The target is a YgiT-type zinc finger domain-containing protein.

Target sequence: MMPFTQCPVCSGELAEKQVEKLLRGGCHTAMICVPAEVCLHCGERLYSQDIVRRFEQIRTKLQRQEVSEFQPLGQSFRVAESGLTYDHA

Starting minibinder sequence: MSEEEELRAGLMWLVDLAEEMKARAISRGEDASIERKLVSAARRAAKGGSREAFEEAMEIIEELGDDDDDLVQQFKITVKGAKRKLRKMEES

In silico complex, binder last:
């Protein structure tokens, strides 16, 4: 149960929304849609404790490269230090 | 819900988040001494709501600060909310 009825940052109205969360672990990124309380004024997101625990579980799987049950979305790239080129695939 | 009940709930939430950070560090085989200090400060804040305990907790969490760390971010947000409610109650 969330402990706040108003945004703890700016006192704005909170509304429950489904939000996309990106989680990074090791060289992987995963996306999950979860409910959050979102401030309609400043956009701050509040997650329940069980959702935060799920984020940590997912990050651990990513760090261990245990991603076989995840659905691939695409690729991420690292840009080389000496070259900023715009020739991307 | 009264302001006191919301403050109390926020303070208990801080303790829960700090305990999760400690458990996470231990499960990773990391040194958890910073997280233990955070748990101690959160529990003192939850018991009496002292300004000193809040400030100590905030200093510790800023040392850990990482935008990609959801536990750290949730803790910071919860501290901000609890401090604001305490200030509001002191003004009335």
């Amino acid at each position: 149960m969330m402990p706040f009825t108003q945004c703890p940052v700016c006192s704005g109205e909170l509304a429950e929304k489904q939000v996309e969360k990106l989680l990074r672990g090791g060289c992987h990124t995963a996306m999950i849609c979860v409910p959050a309380e979102v401030c309609l004024h400043c956009g701050e997101r509040l997650y329940s404790q069980d959702i935060v625990r799920r984020f940590e579980q997912i990050r651990t799987k990513l760090q261990r490269q245990e991603v076989s049950e995840f659905q691939p979305l695409g690729q991420s790239f690292r840009v080389a230090e000496s070259g900023l080129t715009y020739d991307h695939a | 819900m009264s302001e006191e009940e919301e403050l109390r709930a926020g303070l208990m939430w801080l303790v829960d988040l700090a305990e999760e950070m400690k458990a996470r560090a231990i499960s990773r085989g990391e040194d958890a001494s910073i997280e233990r200090k955070l748990v101690s400060a959160a529990r003192r804040a939850a018991k009496g709501g002292s300004r000193e305990a809040f400030e100590e907790a905030m200093e510790i969490i800023e040392e850990l600060g990482d935008d990609d760390d959801d536990l750290v971010q949730q803790f910071k947000i919860t501290v901000k909310g609890a401090k604001r409610k305490l200030r509001k109650m002191e003004e009335s």

All structures and changes in binding described here are computed predictions, and none has been confirmed by measurement.

Problem: Determine whether predicted binding rises after the binder substitution A82E.

Solution: No, it falls. A82, in helix 4, only grazes target F4, and with glutamate there the complex cannot be modelled reliably. A larger, charged side chain may be unwelcome beside that aromatic ring. The starting design remains the current lead.

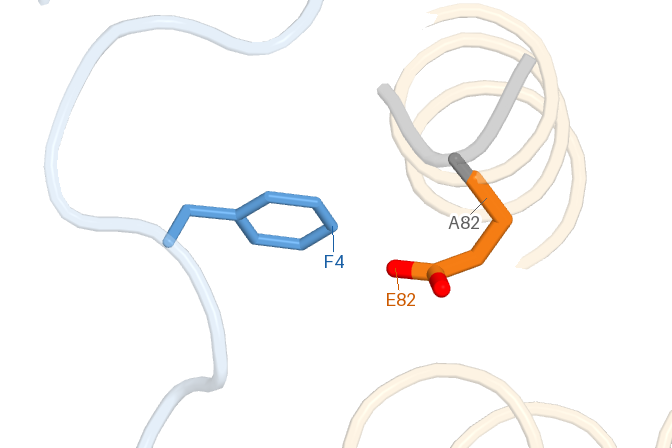
A82E beside target F4, with the old side chain in gray, the new one in orange and target residues in blue. Dashes in these pictures mark polar contacts in a single prediction; the text counts only contacts that most of the models share.

Problem: Do R24K and L71Y make this binder stickier to the target?

Solution: No, it is predicted to be about equally sticky. In helix 1, lysine preserves the arginine's salt bridge to target E56. In helix 4, tyrosine keeps leucine's contacts with target V52 and E56 and adds R53, while binder D70 gains a backbone hydrogen bond to E56. These additions bring no clear benefit, and the pair is set aside.

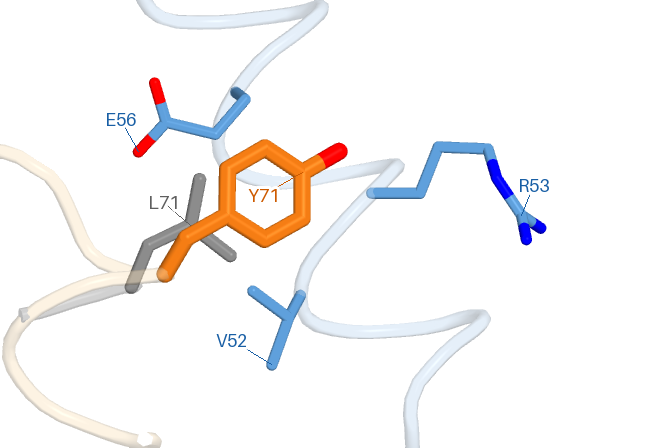
L71Y with target V52, R53 and E56.

Problem: If R24T and L71D were adopted, would they be worth keeping?

Solution: No, predicted binding declines sharply, and no dependable complex emerges. Threonine cannot supply the salt bridge to target E56, and aspartate puts a negative charge where leucine lay against target V52 and the acidic E56. Either change could be responsible, and both are dropped.

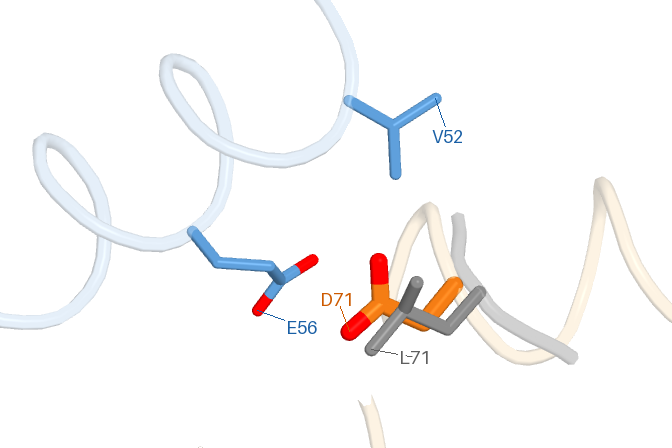
L71D with target V52 and E56.

Problem: Give me a call on Q74R: keep, cut, or indifferent?

Solution: Cut; computed binding worsens greatly. Q74, in helix 4, hydrogen-bonds to the backbone of target Y47 and rests against Y47 and V52. The arginine variant has no trustworthy placement, suggesting that this site suits a neutral amide better than a long, charged group.

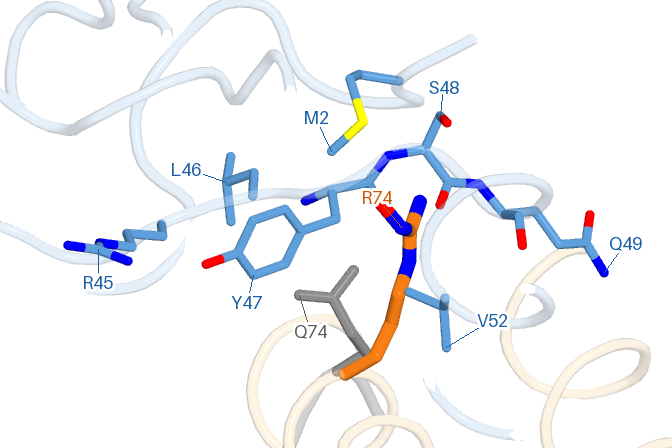
Q74R among target residues including L46, Y47 and V52.

Problem: Determine whether binding rises after E6D.

Solution: No, it is predicted to fall, so E6 stays. This helix 1 glutamate only brushes target P3 and T5, yet shortening it by one carbon leaves the binding arrangement uncertain. Such faint contacts do not explain the loss.

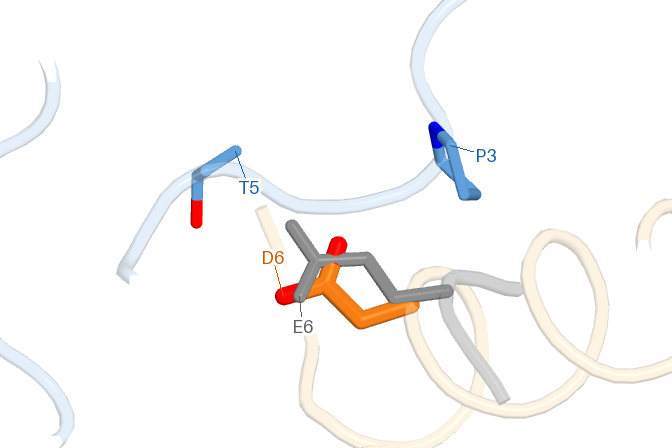
E6D near target P3 and T5.

Problem: Does I77Y make the binder stickier?

Solution: No, it is modelled as less sticky, and I77 stays. This helix 4 isoleucine nestles against target P8, E44 and L46. With tyrosine the binder cannot be placed with confidence, perhaps because the long, flat ring fits poorly where a compact, branched side chain sat.

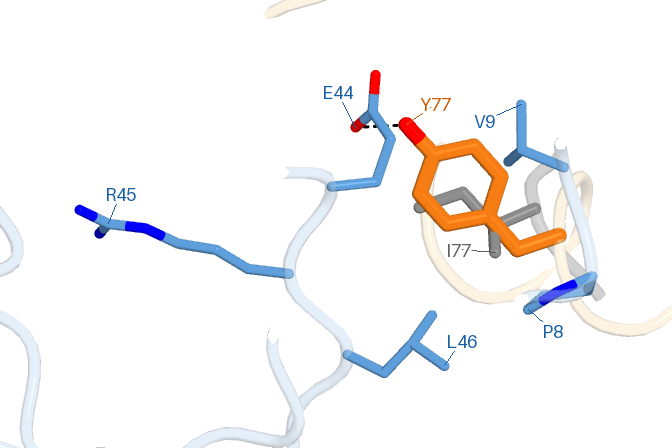
I77Y with target P8, V9, E44, R45 and L46.

Problem: Would D68Y and K80V be worth keeping for binding purposes?

Solution: Not especially; predicted binding barely changes, and neither is retained. Loop residue D68 gives up a salt bridge to target R24 and a backbone hydrogen bond to target R59, while tyrosine merely skims target E56. Binder D69 gains a salt bridge to R59 and no longer crowds the like-charged E56, which may compensate. At position 80, in helix 4, both side chains make only glancing contact with target P8 and V9.

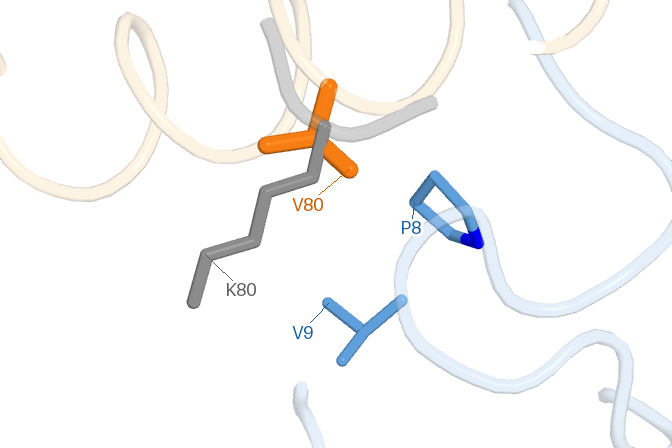
K80V near target P8 and V9.

Problem: What is the call on A9M: keep, cut, or indifferent?

Solution: Keep; predicted binding improves. Alanine in helix 1 contacts target P3, whereas methionine reaches both P3 and target M1. The longer, flexible side chain probably buries more nonpolar surface at the target's N-terminus. This variant becomes the current lead.

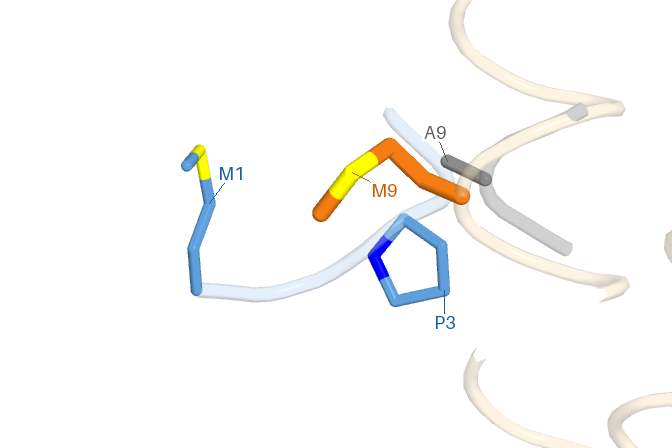
A9M with target M1 and P3.

Problem: Determine whether binding rises after M1R, at the binder's own N-terminus.

Solution: Yes, computed binding rises. The binder's methionine hardly engages target M1, M2 and P3. Arginine lies against target M1 and hydrogen-bonds to the backbone of M2 and P3, while binder E6 gains contact with target F4. Pairing with exposed backbone plausibly secures this end of the interface. M1R joins the current lead.

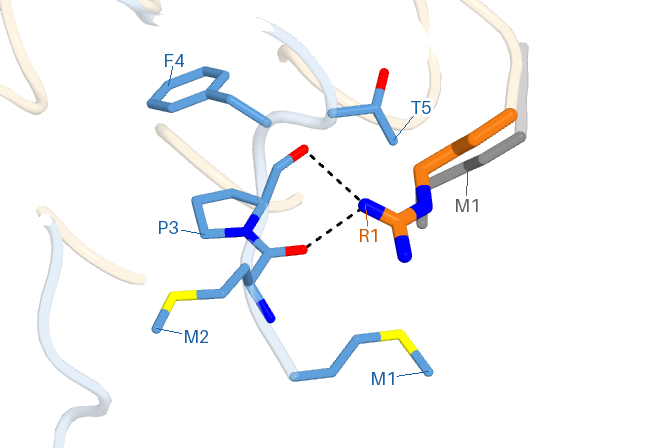
Binder M1R alongside target M1 through T5.

Problem: Do T78V and M89L, both in helix 4, make the binder stickier?

Solution: Yes, it is predicted to be stickier, and both carry forward. Valine meets target F4 as threonine did, but offers a methyl group in place of a hydroxyl, which may suit the ring better. Binder W13 and Q74 gain contact with target L46, though D68 loses its salt bridge to target R24. Neither residue at position 89 has a lasting target contact, but this step cannot separate the two effects.

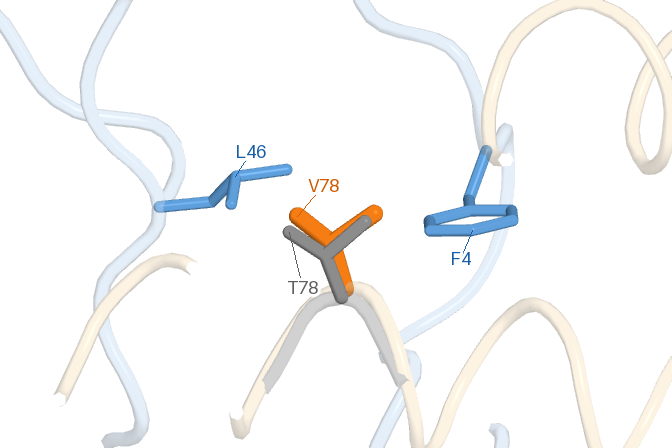
T78V with target F4 and L46.

Problem: If R24K and D69N were adopted, would they be worth keeping?

Solution: Yes, modelled binding improves, and both enter the current lead. Lysine maintains the salt bridge to target E56, asparagine removes a negative charge from the loop near that same glutamate, and binder D70 gains a backbone hydrogen bond to it. Reduced repulsion is a reasonable inference, since R24K brought no gain alongside L71Y. Still, neither substitution is tested alone.

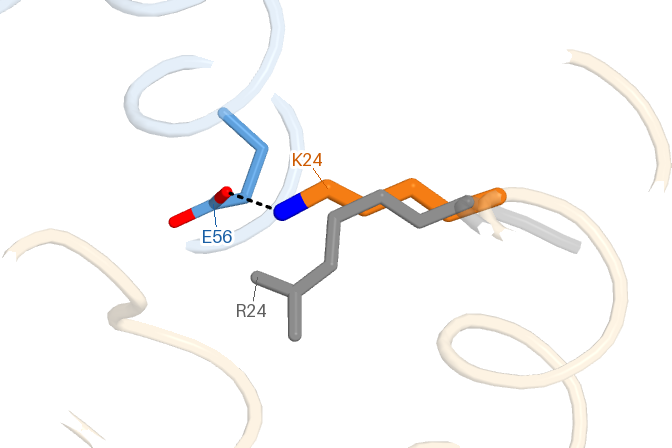
R24K opposite target E56.

Problem: Give me a call on R1K, L14M and D70E together: keep, cut, or indifferent?

Solution: Cut; predicted binding becomes much worse. Lysine loses the arginine's hydrogen bonds to the backbone of target M2 and P3, and binder E6 loses contacts with target F4 and T5. In helix 4, glutamate at 70 keeps the salt bridge to target K21 but not the one to R59. Position 14, in helix 1, has no persistent target contact either way. Swaps that conserve charge can evidently disturb geometry, though no single one can be blamed.

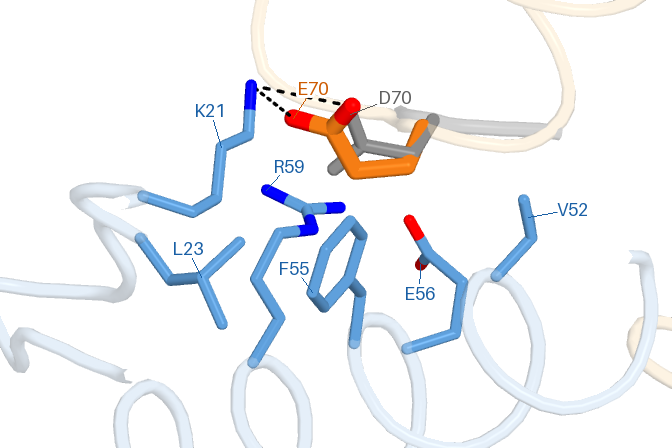
D70E among target residues including K21, L23, F55, E56 and R59.

Problem: Determine whether binding rises after E6Q, E20D and L71F.

Solution: Yes, it is predicted to rise, and all three join the current lead. In helix 1, glutamine at 6 keeps the hydrogen bonds to target T5 and adds contact with P3, while aspartate at 20 turns a contact with target R53 into a salt bridge. Phenylalanine at 71 covers target R53 as well as V52 and E56, and binder R28 gains a hydrogen bond to target Q63. The credit cannot be divided, and tyrosine at 71 made similar contacts in a step that brought no gain.

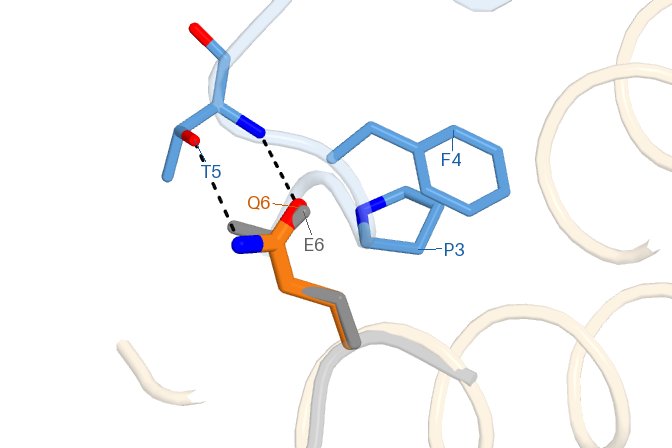
E6Q with target P3, F4 and T5.

Problem: Does V78W make the binder stickier?

Solution: No, it is expected to be far less sticky, so V78 stays. Valine sits against target F4, whereas tryptophan finds no stable contact, and binder Q6 loses contacts with target P3 and T5. The bulky ring probably does not fit and unsettles the neighbouring stretch of the target.

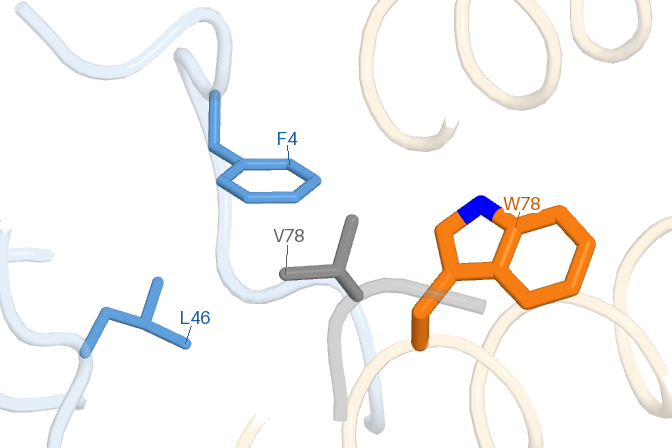
V78W with target F4 and L46.

Problem: Would R28Q be worth keeping for binding purposes?

Solution: Not especially; computed binding hardly moves, and the current lead stands. The helix 1 arginine's hydrogen bond to target Q63 fades to a light touch with glutamine. Elsewhere, binder R84 gains contact with target C10, and R1 no longer lies against target M1. The bond to Q63 appears dispensable.

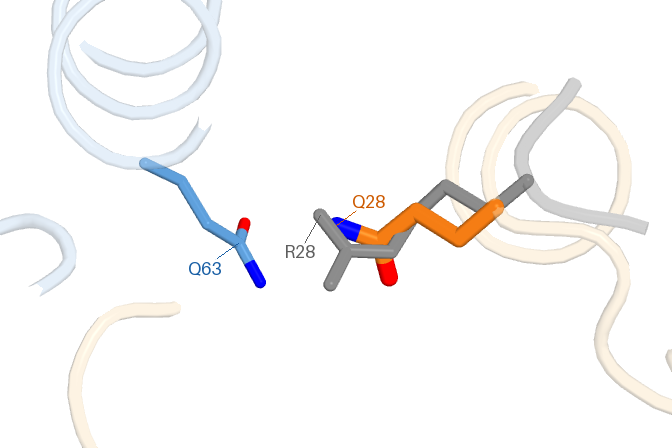
R28Q near target Q63.

Problem: What is the call on R1F, D68Y and R84S: keep, cut, or indifferent?

Solution: Cut; predicted binding worsens severely, with no reliable model of the complex. Phenylalanine's side chain cannot hydrogen-bond to the backbone of target M2 and P3, and tyrosine cannot replace the salt bridges D68 now makes with target R24 and R59. Serine may be too short to reproduce R84's hydrogen bonds from helix 4 to target V9 and S11. Any of these could contribute.

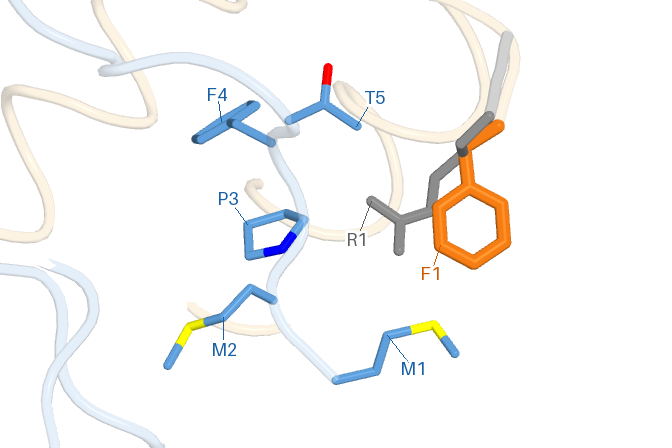
R1F with target M1 through T5, the variant laid onto the earlier design's pose.

Problem: Determine whether binding rises after N69F and Q74D.

Solution: No, it is predicted to fall steeply, and both are discarded. The variant's placement is uncertain. N69 only brushes target E56, but Q74 contacts target L46 and hydrogen-bonds to the Y47 backbone, a role that a shorter, charged aspartate may fill poorly. That reading agrees with Q74R, although N69F could also matter.

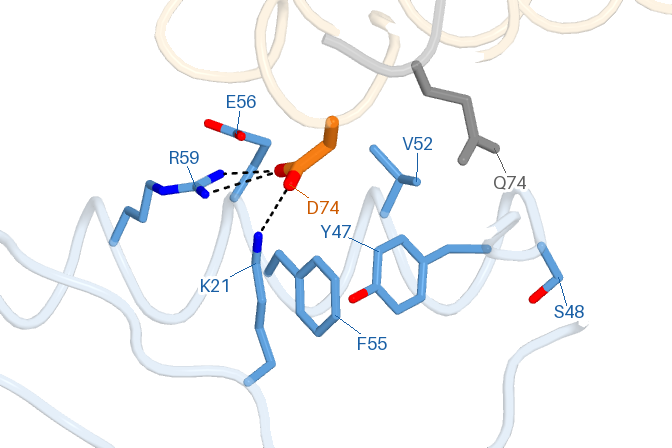
Q74D among target residues including Y47, S48 and V52.

The best design overall carries M1R, E6Q, A9M, E20D, R24K, D69N, L71F, T78V and M89L. Its interface is confidently modelled, and it is predicted to bind far better than the starting design.

Final sequence: RSEEEQLRMGLMWLVDLAEDMKAKAISRGEDASIERKLVSAARRAAKGGSREAFEEAMEIIEELGDDDNDFVQQFKIVVKGAKRKLRKLEES

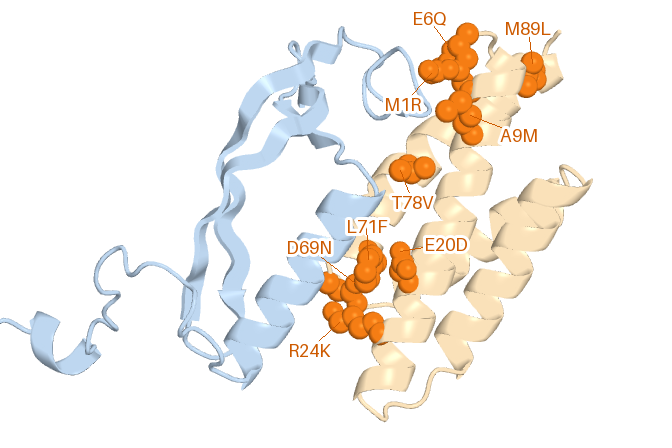
The final complex, with the target in pale blue, the binder in pale orange and side chains that differ from the start as orange spheres.

The predictions favor a binder that holds the target's N-terminal stretch, M1 through T5, with both hydrogen bonds and nonpolar contact. Arginine at binder position 1 and methionine at 9 have the clearest support, since each helps on its own. Binder Q6, W13 and a compact valine at 78 complete that patch. Nearby, the models prefer a neutral glutamine at 74 against the target's Y47 backbone and a branched isoleucine at 77 against target P8.

Along the target's helix, the favored design places a hydrophobic residue at 71 against V52, an acid at 20 opposite R53, and a base at 24 and a neutral residue at 69 near E56. Binder aspartates at 68 and 70 meet the target's basic K21, R24 and R59. The predictions argue against large aromatic rings at binder positions 77 and 78, charge at 74, glutamate at 82 and aspartate at 6, and they caution against assuming that side chains of the same charge are interchangeable.